Scientist: The target is an archaeal zinc-binding protein: MVRNVNENSQKENEKEILLVSCSGASNTGTLSDCVVRELVNENPKKYKLLCLPALALGRKNAMESLKNASHIIVLDGCAMKCATQILQEKGRSPDVSIELAKDCGIKKNMIPTCEKEDVKKIKELVKRATENW

The starting design is a 91-residue minibinder: SYARAFARRGRQIRRTAAAVRRTSGDPAVSREVDRLLRRRDRILRRAAAVMRRPPSEDTEMDQNLLRILRRNVDEDLQRIRRLAREAAARQ

This is the structural model for those sequences.
Amino acid sequence: MVRNVNENSQKENEKEILLVSCSGASNTGTLSDCVVRELVNENPKKYKLLCLPALALGRKNAMESLKNASHIIVLDGCAMKCATQILQEKGRSPDVSIELAKDCGIKKNMIPTCEKEDVKKIKELVKRATENW
Amino acid sequence: SYARAFARRGRQIRRTAAAVRRTSGDPAVSREVDRLLRRRDRILRRAAAVMRRPPSEDTEMDQNLLRILRRNVDEDLQRIRRLAREAAARQ
Repeated sequence: MVRNVNENSQKENEKEILLVSCSGASNTGTLSDCVVRELVNENPKKYKLLCLPALALGRKNAMESLKNASHIIVLDGCAMKCATQILQEKGRSPDVSIELAKDCGIKKNMIPTCEKEDVKKIKELVKRATENW
Repeated sequence: SYARAFARRGRQIRRTAAAVRRTSGDPAVSREVDRLLRRRDRILRRAAAVMRRPPSEDTEMDQNLLRILRRNVDEDLQRIRRLAREAAARQ
């Protein structure tokens, strides 16, 4: 069995999605963190969490996760897109980059709370975006 | 229409990628171009799949997804145009 055939079959059957959040201090940064953690907890076979601080420092495990991920979704809280930029600096662009303030119509403020209705809607958006991946 | 908008952007990325490859021999630049071309293909396929979905209670969310994907490919186009400018500046 050729290595390439086996790797392709495994990747197609195991469509793991690496989730990255900016996890900043704002309400939208807090939402990015809450959403990705809830998704991982709900479906740990499908969703995996990347430690963004470890990636920013170039830690080996984070770099390997980034290199080996089949699919990557980034949730940034605002237009600064810090998580997306860090990924790009480390050599990988996300498959989908979501900007919560813009894409979900949430006015940015510095109150670090996870409103339940916002979390629910953002989770639905991510699930819809990854449908049939 | 979204179909025309995505097709136009895909062609622009492909053309700009070819220009970068002609002017840069840097392996890191070549790897980034390859990543952007694969990402272009994935975005276009995802957008087409969303556009084929029948009307449902999720239609507003699907329109939001199309707007997000369009912004993502526009950002990729900006990124590859920057690579082209940088490659030209080194000539």

Where does it sit?

Colleague: Its second helix runs along the target loop containing Ser93 and Asp95. Its third helix rests Met61, Leu65 and Ile68 around target Leu125, while binder Arg71 and Asn72 hydrogen-bond to the backbone of target Ser97. All the structures here are models, and the binding outcomes are predicted from them, not measured.

Scientist: With that binder as the parent, what does Glu32→Gln + Asp58→Glu + Arg71→Tyr do?

Colleague: The predicted effect is negative. Binder position 32 has no stable contact either way, and Glu58 keeps the salt bridge to target Arg128. The likelier cause is Tyr71, which leans on target Lys102 but gives up arginine's bond to Ser97 and its salt bridges to Glu99 and Asp103. The parent stays, as it does whenever a variant fares worse.

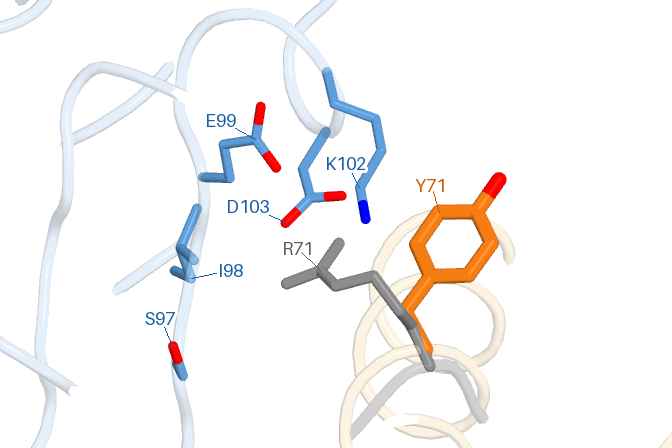
Arg71→Tyr near target Ser97, Glu99, Lys102 and Asp103, with the old side chain gray, the new one orange and target residues blue. In every panel, a dashed line is a polar contact in that particular model; the description keeps to bonds found in a majority of the models.

Scientist: How about Leu69→Val + Arg71→Leu + Glu75→Pro?

Colleague: That is expected to hurt greatly. No reliable complex emerges, so the new contacts are unknown. Leucine cannot replace Arg71's salt bridges, and proline removes the charge that paired with target Lys81. Lacking a backbone amide hydrogen, proline may also disrupt the third helix.

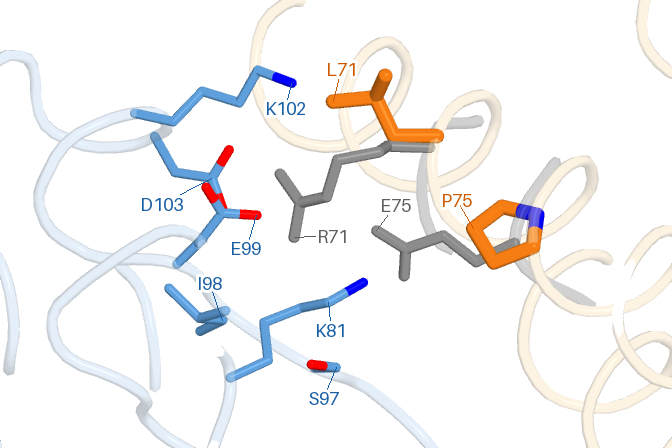
Arg71→Leu + Glu75→Pro, overlaid on the parent's pose, near target Lys81, Glu99 and Asp103.

Scientist: And Asp62→Asn + Arg70→Leu + Arg79→Tyr?

Colleague: It is predicted to diminish binding sharply, and the binder's placement is uncertain. In the parent, Asp62 pairs with target Arg128, Arg79 hydrogen-bonds to target Gln88, and Arg70 has no lasting partner on the target. Those contacts don't reveal which mutation is responsible.

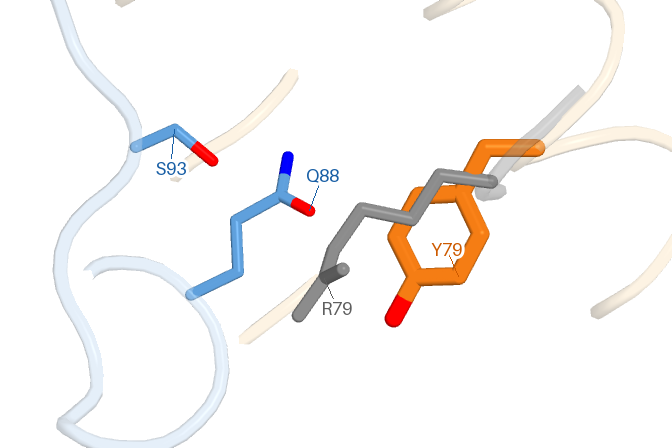
Arg79→Tyr beside target Gln88 and Ser93.

Scientist: What comes of Arg35→Phe + Ile68→Ala + Glu75→Leu?

Colleague: This round is expected to hurt. Binder Ile68 fits against target Ile98, Asp103 and Leu125, whereas alanine reaches only Asp103. Leu75 touches target Lys81 but cannot pair with its charge, and the contact at binder position 35 moves from target Gly91 to Ser93. Thinner hydrophobic packing and the missing salt bridge are plausible costs.

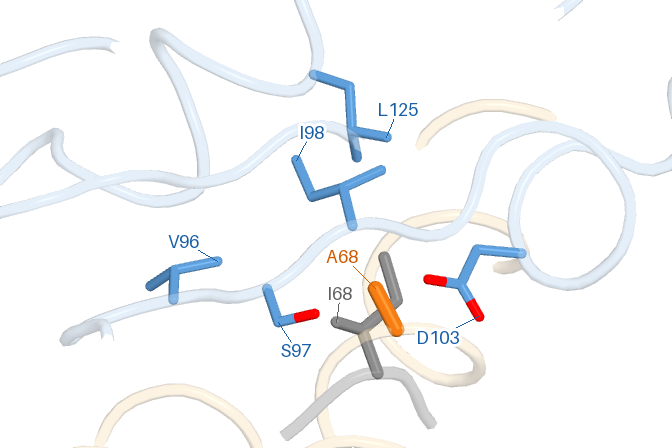
Ile68→Ala among target Ile98, Asp103 and Leu125.

Scientist: How does Glu32→Ile + Arg35→Lys + Leu65→Asn fare?

Colleague: The predicted effect is strongly negative, with no dependable binding position. The parent's Leu65 nestles against Leu125, Arg128 and Ala129 on a target helix. Asparagine puts a polar amide into that largely nonpolar contact, where it would probably shed water without finding hydrogen-bond partners. That makes it the main suspect, since binder Glu32 has no regular contact and Arg35 rests only on target Gly91.

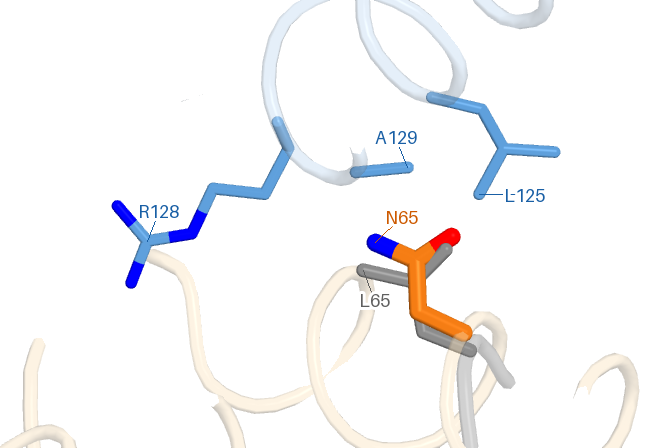
Leu65→Asn against target Leu125, Arg128 and Ala129.

Scientist: What about Arg39→Lys + Arg79→Tyr + Arg82→Gln?

Colleague: The predicted effect is positive, and this becomes the parent. Binder Lys39 keeps the hydrogen bond to target Pro94's backbone and rests on Asp95 instead of Ser93. Tyr79 loses a hydrogen bond but lies against both target Gln88 and Ser93, while Gln82 stays off the interface. The binder also shifts, letting its Glu32 and Arg35 hydrogen-bond to target Ser93. A better fit along that loop may explain the gain, though no mutation is isolated, and Tyr79 also appears in an earlier losing combination.

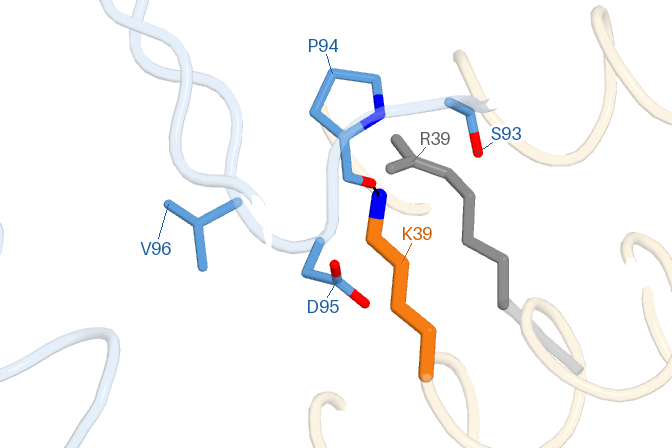
Arg39→Lys alongside target Ser93, Pro94 and Asp95.

Scientist: On that new parent, what does Leu36→Tyr + Arg46→Val + Met61→Phe do?

Colleague: It is predicted to diminish binding. In the shifted pose, binder Arg46 bonds to the backbone of target Arg128 and pairs with Glu131, while the short, neutral valine merely rests on Ala129. Tyr36 gains a hydrogen bond to target Ser93, but binder Glu32 loses its own bonds there. Phe61 keeps methionine's partners, so the lost polar contacts offer the more visible explanation.

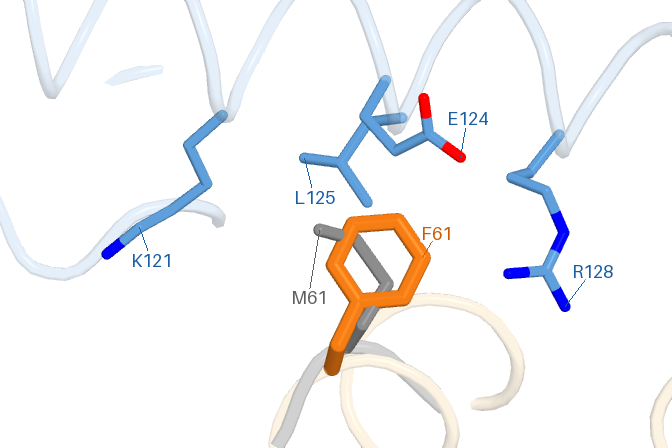
Met61→Phe near target Glu124, Leu125 and Arg128.

Scientist: And Arg35→Pro + Arg42→Met + Arg71→His?

Colleague: This set is expected to hurt badly. Binder Arg35 and Arg42 both form salt bridges with target Asp95; proline makes no stable contact, and methionine touches Asp95 without offering a charge. His71 only grazes target Lys102 and Asp103, where arginine pairs with Glu99 and Asp103. Taking positive charge away from both acidic regions probably matters, and proline may distort the second helix too.

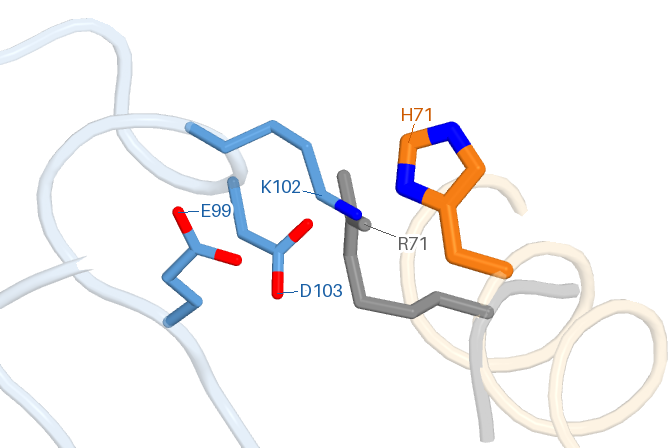
Arg71→His near target Glu99, Lys102 and Asp103.

Scientist: What happens with Met61→Tyr + Arg71→Trp + Asn72→His?

Colleague: A large negative effect is predicted, and the complex is too uncertain to read. All three mutations put rings on the binding face of the third helix. Tryptophan cannot supply Arg71's charge, and histidine may not reproduce Asn72's hydrogen bond to the backbone of target Ser97. Crowding is also possible, including where binder Met61 meets the target helix.

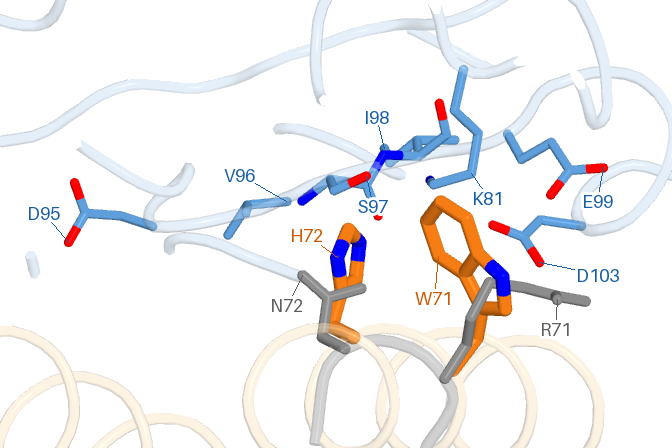
Arg71→Trp + Asn72→His, overlaid on the parent's pose, near target Ser97, Glu99 and Asp103.

Scientist: How about Glu32→Lys + Arg42→Leu + Arg71→Glu?

Colleague: These mutations are predicted to diminish binding. Binder Glu71 finds a salt bridge with target Lys102, but also sits near the negative Asp103. Lys32 drops glutamate's hydrogen bonds to target Ser93. Leu42 trades its predecessor's salt bridge for packing against target His71, Asp95 and Trp133. The new contacts apparently don't make up for the old ones.

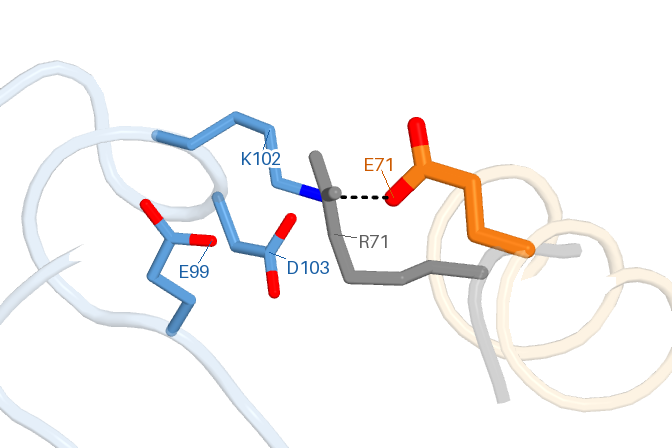
Arg71→Glu beside target Glu99, Lys102 and Asp103.

Scientist: What does Arg35→Tyr + Met61→Ala + Asp76→Gln give?

Colleague: The predicted effect is strongly negative. Binder Tyr35 rests on target Ser93 without arginine's hydrogen bonds or its salt bridge to Asp95. Ala61 still touches target Arg128 but no longer reaches Glu124 or Leu125. Position 76 has little contact to lose. The binder shifts and its Glu32 lets go of the target loop, so weakening two separate patches may account for the size of the drop.

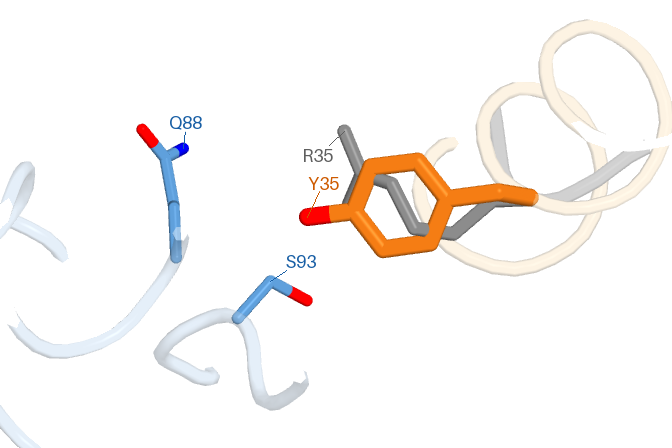
Arg35→Tyr near target Gln88 and Ser93, with the parent overlaid on the new pose.

Scientist: And Tyr2→Trp + Asp62→Thr + Asn64→Gln?

Colleague: That is predicted to boost binding, and all three carry forward into the new parent. Binder position 2 is off the interface before and after. Thr62 gives up the salt bridge to target Arg128 and only brushes it. Gln64, one carbon longer than asparagine, lightly touches target Cys104 and Lys121 as well as Asp103 and Leu125. The extra reach might help, but such faint contacts don't really explain the gain.

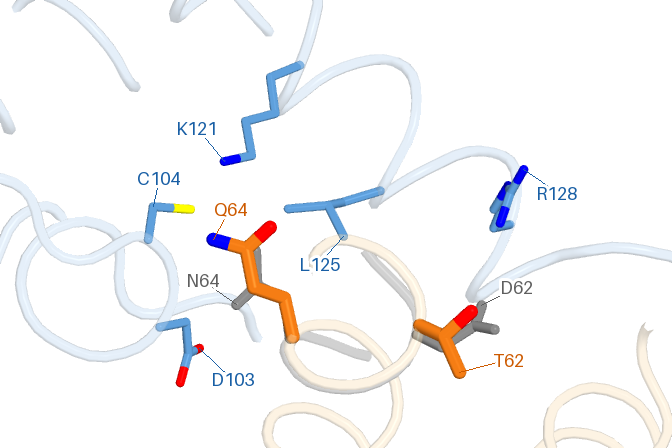
Asp62→Thr + Asn64→Gln near target Asp103, Cys104, Lys121, Leu125 and Arg128.

Scientist: From there, what about Leu36→Phe + Met61→Arg + Tyr79→Thr?

Colleague: The round is expected to hurt. Binder Met61 spans target Glu124, Leu125 and Arg128, but arginine retains only Leu125. The small Thr79 loses tyrosine's packing on target Gln88 and Ser93, and Phe36 loses leucine's slight touch on Ser93. Reduced packing at both ends of the third helix is a reasonable explanation.

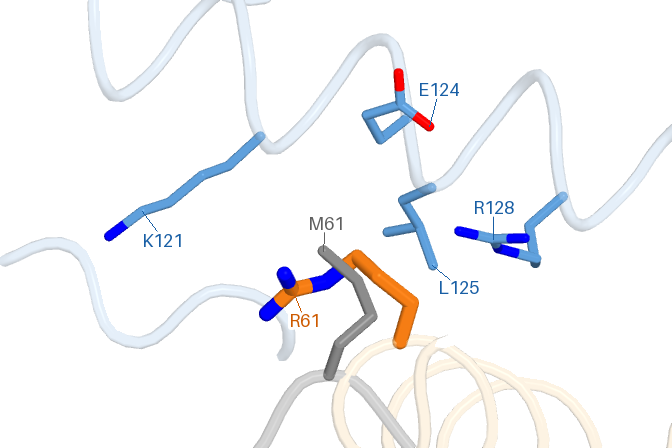
Met61→Arg near target Lys121, Glu124, Leu125 and Arg128.

Scientist: How does Glu32→Tyr + Glu60→Gln + Gln64→Trp turn out?

Colleague: Its predicted effect is negative. Binder Trp64 settles more firmly against target Cys104, Lys121 and Leu125. However, Gln60 loses glutamate's salt bridge to target Lys121, and Tyr32 touches target Ser93 without hydrogen-bonding. Binder Arg35 also loses its bonds to target Ser93 and Asp95. Those polar losses seem to outweigh the added packing.

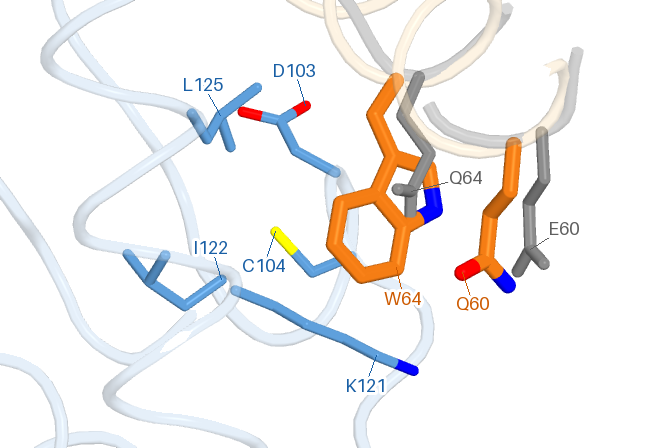
Glu60→Gln + Gln64→Trp near target Cys104, Lys121 and Leu125.

Scientist: What of Glu32→Arg + Arg53→Ile + Tyr79→Phe?

Colleague: Together they are predicted to diminish binding greatly. Binder Arg32 has no stable contact, and the hydrogen bonds to target Ser93 disappear from both positions 32 and 35. Ile53, in a binder loop, loses the salt bridge to target Glu131. Phe79 lacks only tyrosine's hydroxyl, yet no longer holds against target Gln88 and Ser93. That could reflect a general loosening around the target loop, so the hydroxyl itself can't be singled out.

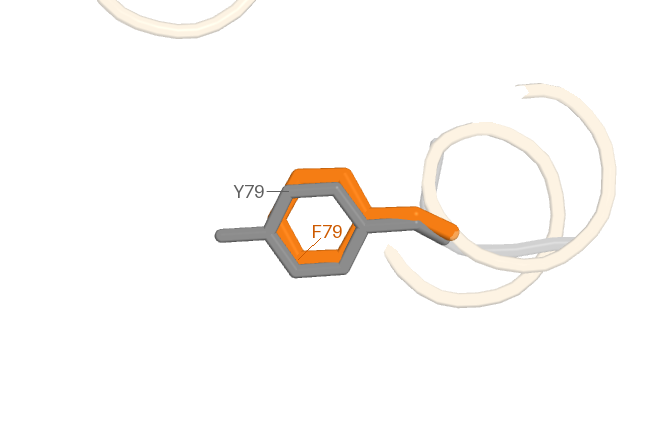
Tyr79→Phe, with the parent overlaid on the new pose and no target residue near enough to draw.

Scientist: And Glu60→Asp + Ile68→Tyr + Glu75→Phe?

Colleague: That is expected to hurt severely, and no trustworthy placement emerges. Tyrosine may be too bulky for the space binder Ile68 fills between target Ile98, Asp103 and Leu125. Phe75 removes the charge facing target Lys81, while Asp60 keeps its charge but has less reach toward target Lys121.

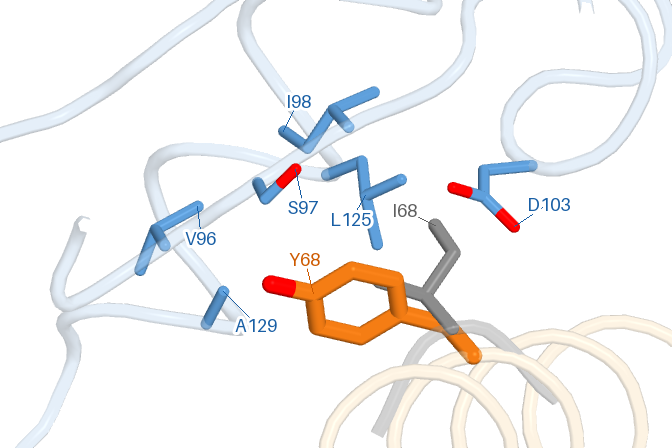
Ile68→Tyr among target Ile98, Asp103 and Leu125.

Scientist: Which design comes out best overall?

Colleague: The one carrying Tyr2→Trp + Arg39→Lys + Asp62→Thr + Asn64→Gln + Arg79→Tyr + Arg82→Gln. Against the start, the predicted effect is strongly positive, and the interface is modeled with confidence.

Its sequence is: SWARAFARRGRQIRRTAAAVRRTSGDPAVSREVDRLLRKRDRILRRAAAVMRRPPSEDTEMTQQLLRILRRNVDEDLQYIRQLAREAAARQ

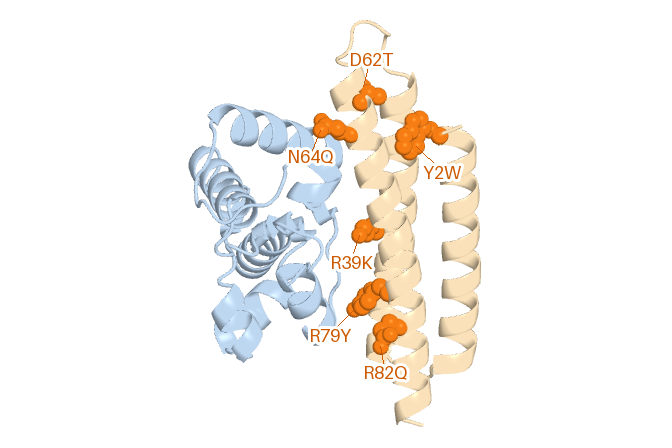
The whole final complex, with the target pale blue, the binder pale orange and the side chains that differ from the start as orange spheres.

Scientist: So what does this target want from a binder?

Colleague: The predictions favor a nonpolar center with well-matched polar contacts around it, though each position's role is inferred from grouped mutations. Binder Met61, Leu65 and Ile68 supply medium-sized hydrophobic side chains around target Leu125. Beside them, binder Arg71 and Asn72 hydrogen-bond to the backbone of target Ser97, and Arg71 offers a positive charge to target Asp103. Acidic side chains at binder positions 60 and 75 meet target Lys121 and Lys81.

Along the target loop, the models favor binder Glu32 and Arg35 bonding to target Ser93, Lys39 bonding to target Pro94, and arginines at 35 and 42 pairing with target Asp95. Binder Tyr79 covers target Gln88 and Ser93, while binder Arg46 and Arg53 pair with target Glu131 in another loop.

The predictions argue against prolines in the binding helices, against small, polar or aromatic replacements in the hydrophobic center, and against trading the loop's hydrogen bonds and salt bridges for extra bulk. Every combination that replaces binder Glu32, Arg35, Met61, Arg71 or Glu75 is expected to hurt.